# Designing a minibinder for a bacterial N-acetyltransferase

A tyrosine projects from a helix of the target, one turn from a phenylalanine, offering both an aromatic ring and a hydroxyl. The target is 2,3,4,5-tetrahydropyridine-2,6-dicarboxylate N-acetyltransferase from Planctomycetota, and its partner is a 67-residue minibinder. Every structure and outcome here is computed, and none is measured.

Target sequence: MDGPVYPKLGRGVYIAPTAYVAGHVTLGDECTVMHQVVIRGDVSRIVIGARVNVQDGTIVHTKTGVDMAIADDVGIGHRAVVHCLRVGPHSLIGIGSIVLDDAVIGRDCIVAAGAVVPPGMQVPDGRVVAGVPARVVRDVRETDREYITFVIENYRRLNREHVAGKFPNAAPGG

Starting binder: SKGFTEEEVREILQEFIDAGMDRLDAIMSAFEKLITDFSGLDDATLRAQFALIRRIARELFPNEDDN

The predicted pose of the binder on its target:
Amino acid sequence: MDGPVYPKLGRGVYIAPTAYVAGHVTLGDECTVMHQVVIRGDVSRIVIGARVNVQDGTIVHTKTGVDMAIADDVGIGHRAVVHCLRVGPHSLIGIGSIVLDDAVIGRDCIVAAGAVVPPGMQVPDGRVVAGVPARVVRDVRETDREYITFVIENYRRLNREHVAGKFPNAAPGG
Amino acid sequence: SKGFTEEEVREILQEFIDAGMDRLDAIMSAFEKLITDFSGLDDATLRAQFALIRRIARELFPNEDDN
């Protein structure tokens, strides 16, 4: 139909050289996309808010005809699969977790490492979910909220350092 | 019910260091292990545990600072 489609990037976005970010994708200000991440907006639109960190090896995609939204201040741990409808603000998707089609993660949530959030699961605001299949295991506490902020602030620092070129890839001589 | 002892936190973080993790990843992995292994901690205990993890991580990662 038309020419190539490029993602729209906010200010201060870091995208690692080995990441693939393509299609109908919006990344808000100060997002950090680490190595070997795939964010593929080729079958639907993916809108990602500000100060989101997408850690190494994570895949963000959704099914045909279902636009996905990831709100501000979300951390997405290494090698996660985010293939859902929505992730609410100030939430953490744990290392190696999987969030499946039509699932909704509320605000101030933690998806524990290794959890599999089944299709269509509605996680209310302020919950910790864990397991395979994931279940609500408790409410978040103030310390959990502080932990989420800690992760977000540390990735904002790492973003600035990577944008400044502090960590160039190794370049073997030959 | 009280979470990890100081010695347990040192052992956990040392294992993560030996596996090649940096300080931030080690802290995140330790906290996620805490909330997985101990689902019933009250907020005061959880806060003390998070502070303990961060303090020992700072001790075990020399020449790093301020998180």
């Amino acid at each position: 139909m038309d020419g190539p489609v490029y993602p729209k990037l906010g200010r201060g976005v870091y995208i690692a050289p080995t990441a693939y970010v393509a299609g109908h994708v919006t990344l808000g200000d100060e997002c950090t996309v680490m190595h070997q991440v795939v964010i593929r907006g080729d079958v639907s639109r993916i809108v990602i808010g500000a100060r989101v960190n997408v850690q190494d090896g994570t895949i963000v995609h959704t099914k045909t005809g279902v636009d996905m939204a990831i709100a501000d201040d979300v951390g997405i741990g290494h090698r996660a699969v985010v293939h859902c409808l929505r992730v609410g603000p100030h939430s953490l998707i744990g290392i190696g977790s999987i969030v499946l089609d039509d699932a909704v993660i509320g605000r101030d949530c933690i998806v524990a490492a290794g959890a599999v959030v089944p299709p269509g699961m509605q996680v209310p605001d302020g919950r910790v979910v864990a397991g395979v299949p994931a279940r609500v295991v408790r409410d978040v506490r103030e310390t959990d909220r502080e932990y989420i902020t800690f992760v977000i602030e540390n990735y904002r620092r790492l973003n600035r350092e990577h944008v400044a070129g502090k960590f160039p890839n190794a370049a073997p001589g030959g | 019910s009280k979470g990890f002892t100081e010695e347990e936190v040192r052992e956990i973080l040392q294992e993560f260091i030996d596996a090649g993790m940096d300080r931030l990843d080690a802290i995140m992995s330790a906290f996620e292990k805490l909330i997985t292994d101990f689902s019933g901690l009250d907020d005061a205990t959880l806060r003390a545990q998070f502070a303990l993890i961060r303090r020992i991580a700072r001790e075990l990662f020399p020449n790093e600072d301020d998180n």

The binder's second and third helices lie against the target helix that carries these rings, Y147 and F150. Each trial makes a substitution in the incumbent, the best design so far.

1. Should I expect S39P to leave binding intact, or change it? Prediction: change it, greatly for the better. In this binder loop, serine and proline alike only graze target R138. Elsewhere, binder F31 gains packing against target T143 and binder E32 against target Y147, while binder R47 leaves T143. Proline restricts the backbone, so it may help by shaping the loop and seating the adjoining helices. S39P is carried forward.

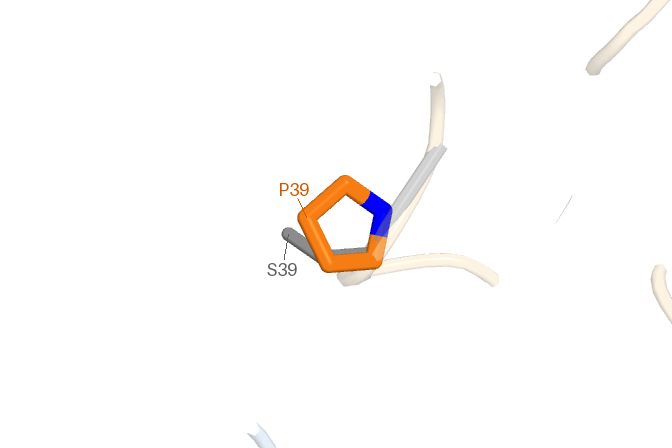
S39P, with the old side chain gray and the new one orange; target residues, blue in close-ups, are too distant to appear. Only one of the repeated predictions is pictured each time, with dashes for its possible hydrogen bonds; some don't hold up in repeat predictions, and the text doesn't count them.

2. Is the F31Y variant an improvement over the incumbent? Prediction: yes, an improvement. On the binder's second helix, the ring still rests against target T143 and Y147, and the residue now hydrogen-bonds to the backbone and side chain of target D144. Binder L46 also gains contact with target R141, while binder E32 loses its packing against target A113. The added hydroxyl probably helps by finding polar partners without sacrificing the ring's fit. F31Y joins S39P in the incumbent.

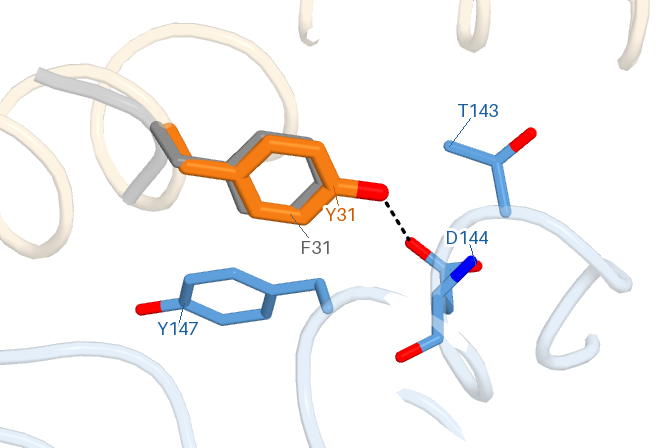
F31Y with target T143, D144 and Y147.

3. Could you tell me whether N67V loses or gains affinity? Prediction: neither gain nor loss. The binder's terminal asparagine touches and hydrogen-bonds to target N154. Valine gives up the bond but lies against both N154 and F150, perhaps an even trade. The incumbent stays.

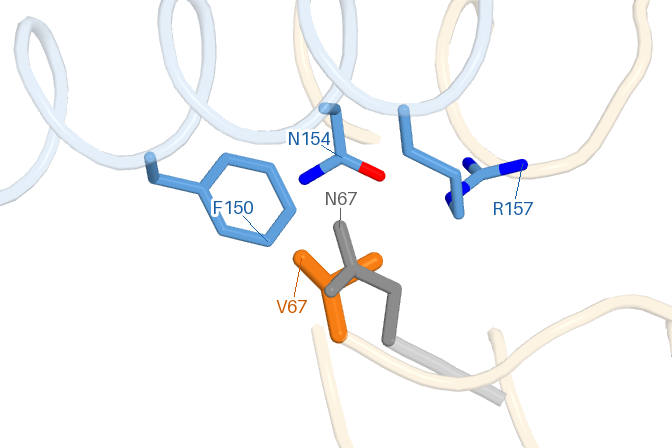
N67V with target F150, N154 and R157.

4. Does K2N reduce the binder's affinity? Prediction: no, it leaves it about as is. Neither lysine nor asparagine at this loop position makes lasting contact with the target, which probably explains why removing the charge matters little. K2 is retained.

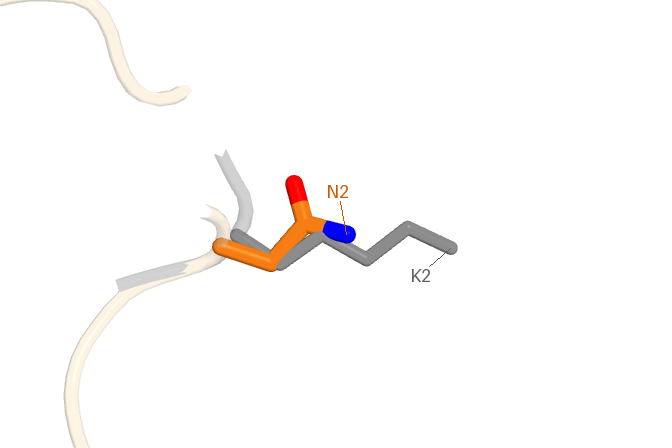
K2N, with no target residue near enough to draw.

5. Before I order Y31E, does it hurt binding? Prediction: yes, binding suffers badly. Tyrosine fits against target T143 and Y147 and bonds to D144, whereas the glutamate variant cannot be placed reliably, so its contacts are unknown. Losing the ring and bringing a negative charge near D144 are plausible causes. Y31 stays.

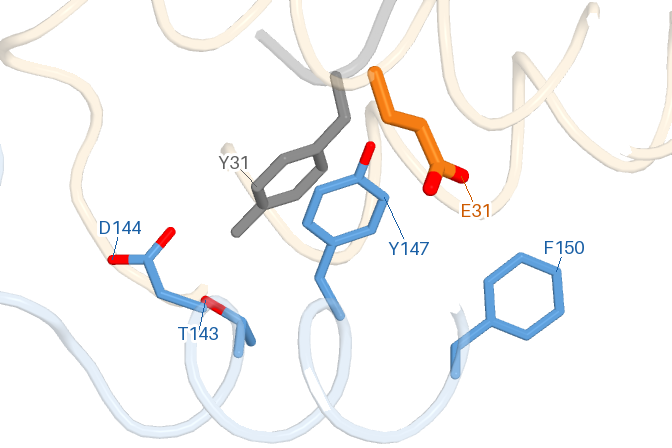
Y31E with target T143, D144, Y147 and F150.

6. Should I expect R54K to change binding, or leave it intact? Prediction: leave it intact. From the binder's third helix, either side chain leans on target F150. Both have a long hydrocarbon stem and a positive tip, so arginine's particular head group seems dispensable. The incumbent is unchanged.

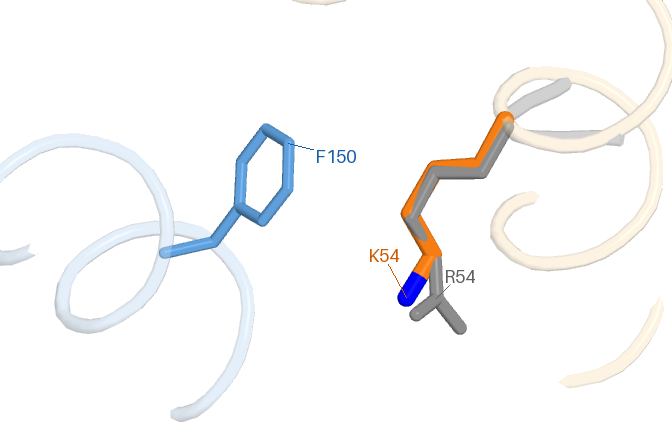
R54K with target F150.

7. Does the M28W variant improve on the incumbent? Prediction: no, it is a large step backward. Methionine, on the binder's second helix, nestles against target Y147 and V151, and its backbone hydrogen-bonds to Y147. Tryptophan keeps V151 and reaches target Q55, G77, L92 and I95, but loses Y147, while binder Y31 comes away from target T143. The bulky, rigid ring may push the helix out of its seat, so touching more residues need not mean fitting better. M28 stays.

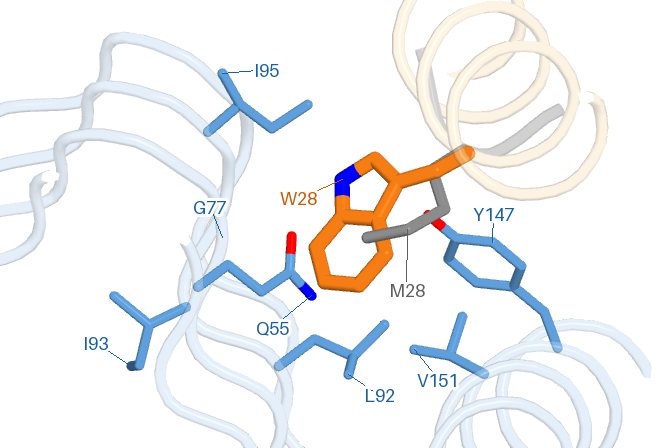
M28W with target Q55, G77, L92, I95, Y147 and V151.

8. Could you tell me whether R47T gains or loses affinity against the incumbent? Prediction: it loses affinity. Arginine, on the binder's third helix, forms a salt bridge with target E146. The short, neutral threonine instead hydrogen-bonds to target T143, which apparently does not repay the lost charge pair. R47 is kept.

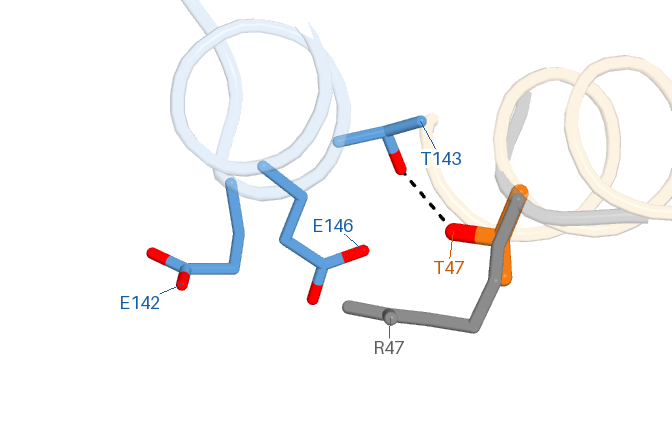
R47T with target E142, T143 and E146.

9. Does M28Q reduce affinity for the target? Prediction: no, it stays about the same. Glutamine keeps the backbone bond to target Y147 and the contact with V151, and exchanges packing against Y147 for a hydrogen bond to target Q55. Binder E32 shifts its hydrogen bond from the backbone of target A113 to that of I95, and now rests against A113. Being flexible and close to methionine in size, glutamine probably fits where tryptophan cannot. The incumbent stands.

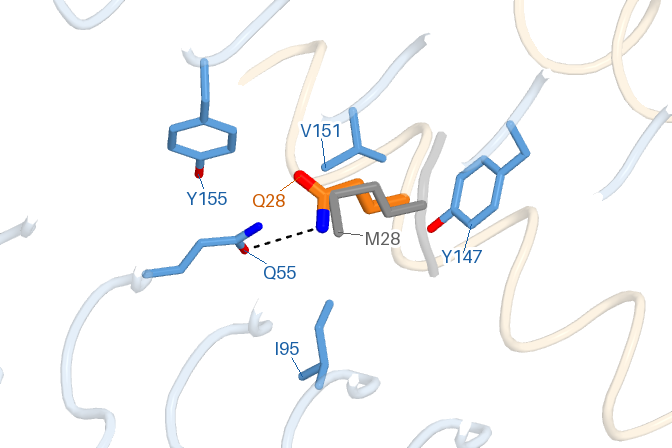
M28Q with target Q55, I95, Y147, V151 and Y155.

10. Before D42N goes on the order sheet, does it hurt binding? Prediction: no, it is essentially neutral. Aspartate and asparagine in this binder loop both just brush target R141, suggesting that the negative charge contributes little despite the nearby arginine. D42 remains.

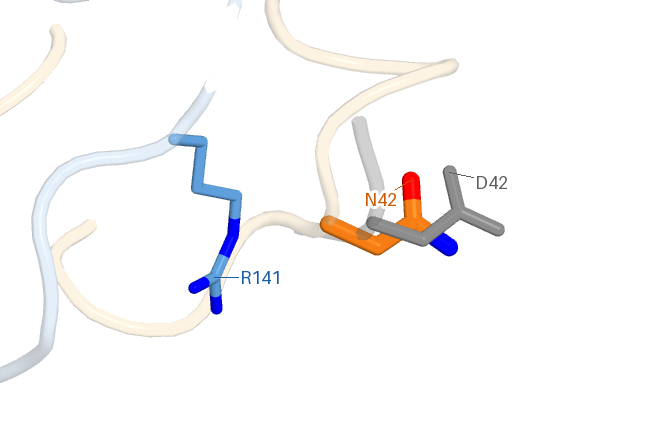
D42N with target R141.

11. Should I expect N67S to preserve binding, or alter it? Prediction: preserve it. The asparagine's hydrogen bond and packing with target N154 disappear, and serine finds no stable partner. The binder's tail therefore seems to add little, a simpler explanation for the valine result too. The incumbent is retained.

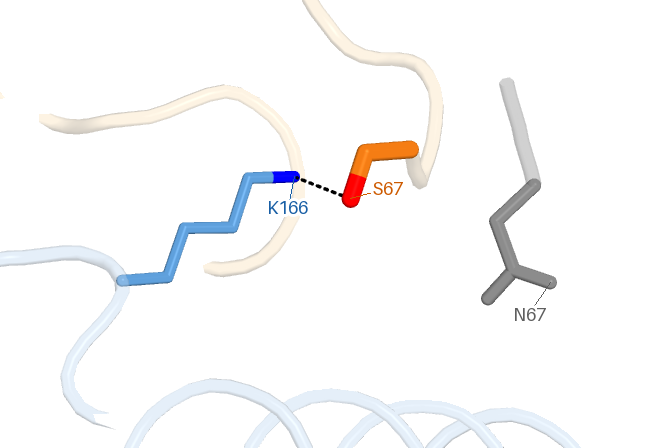
N67S with target K166, the old binder laid onto the new pose.

12. Is the N67T variant an improvement over the incumbent? Prediction: no, it is on par. Threonine still touches target N154 but lacks asparagine's hydrogen bond, further suggesting that this bond is expendable. The substitution is not carried forward.

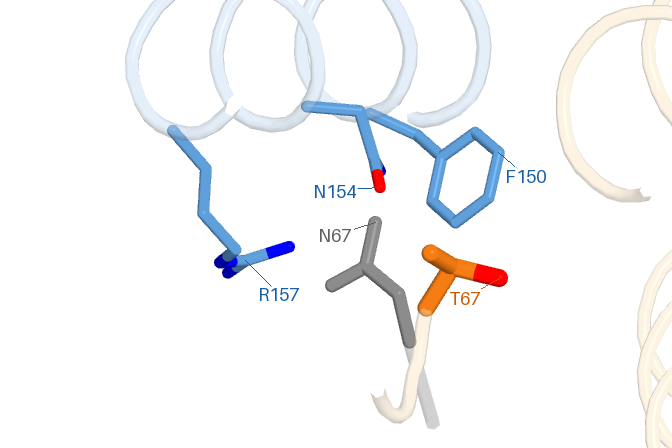
N67T with target F150, N154 and R157.

13. Would you tell me whether L24S loses or gains affinity? Prediction: it loses affinity. Leucine, on the binder's second helix, sits among target F150, N154 and Y155, whereas serine hydrogen-bonds to N154 and R157. Binder M28 takes up contact with F150 and Y155, but binder D25 parts from target H78, and binder E32 loses its bond to the backbone of target A113. A small polar group seems a poor replacement for nonpolar bulk beside these rings. L24 stays.

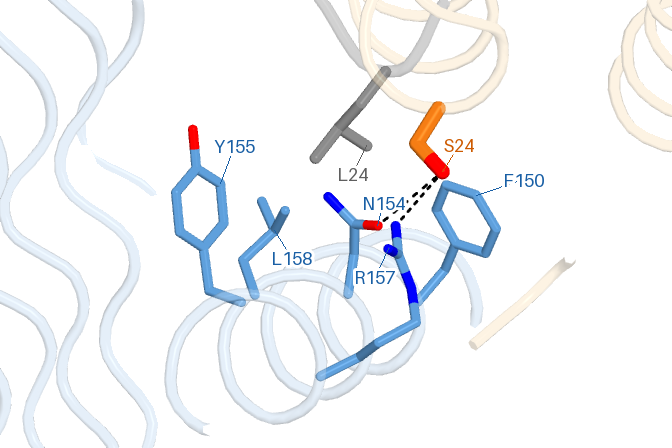
L24S with target F150, N154, Y155, R157 and L158.

14. Does F50V reduce the binder's affinity? Prediction: yes, it reduces it sharply. From the binder's third helix, phenylalanine spans target T143, Y147 and F150, but valine reaches only T143. Binder M28 and E32 also lose their hydrogen bonds to Y147, and binder Y31 trades T143 for target I110, while E32 gains packing against target A113. Removing the ring probably leaves a gap that unsettles the neighboring helix as well. F50 is kept.

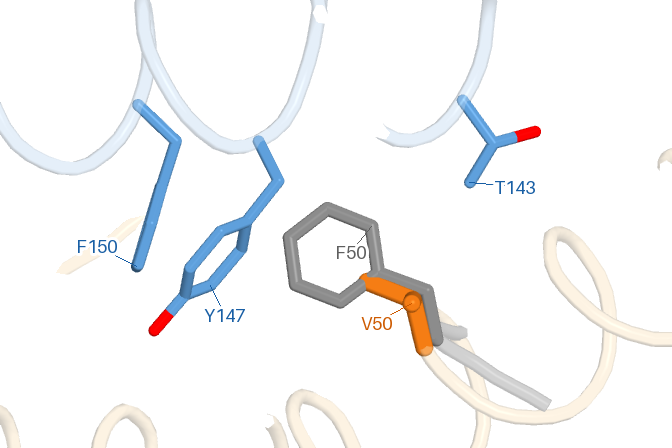
F50V with target T143, Y147 and F150.

15. Before I order D42E, will it hurt binding? Prediction: no, it is essentially neutral. Although longer, glutamate only skims target R141, as aspartate does. Binder E32 gains packing against target A113 without evident benefit. The incumbent is unchanged.

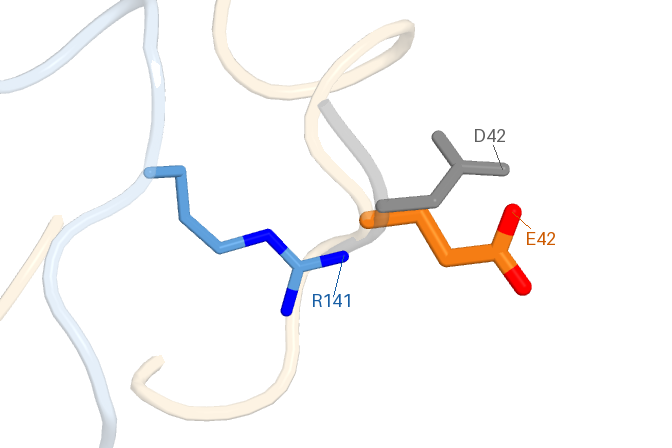
D42E with target R141.

The best design overall is S39P+F31Y, predicted to bind far better than the starting binder, with a confidently modelled interface.

Final binder: SKGFTEEEVREILQEFIDAGMDRLDAIMSAYEKLITDFPGLDDATLRAQFALIRRIARELFPNEDDN

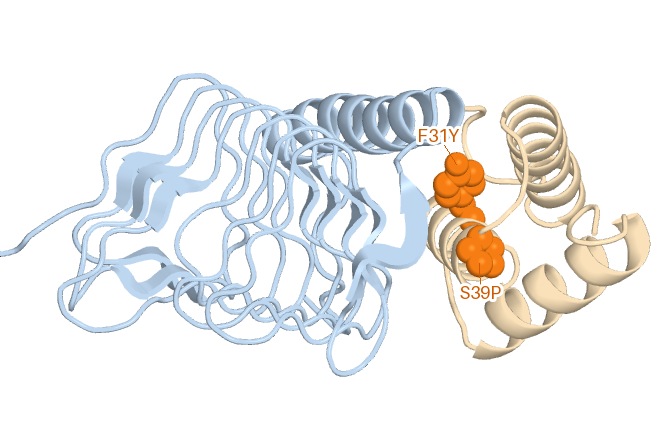
The final complex, with the target pale blue, the binder pale orange and the side chains of S39P+F31Y as orange spheres.

For this target, the predictions favor a binder that covers the helical face bearing T143, Y147, F150 and Y155. On the binder, that means a large aromatic side chain at position 50, a nonpolar one such as leucine at 24, and tyrosine at 31, which combines packing with hydrogen bonds to target D144. They also favor a slender, flexible methionine or glutamine at 28, arginine at 47 opposite target E146, and proline in the loop at 39. Binder D25, E32 and D43 form hydrogen bonds in the model, but no trial tests them directly.

The predictions argue against glutamate at binder position 31, tryptophan at 28, and shrinking the side chains at 24, 47 or 50. Positions 2, 42, 54 and 67 tolerate the substitutions tried, with no predicted gain.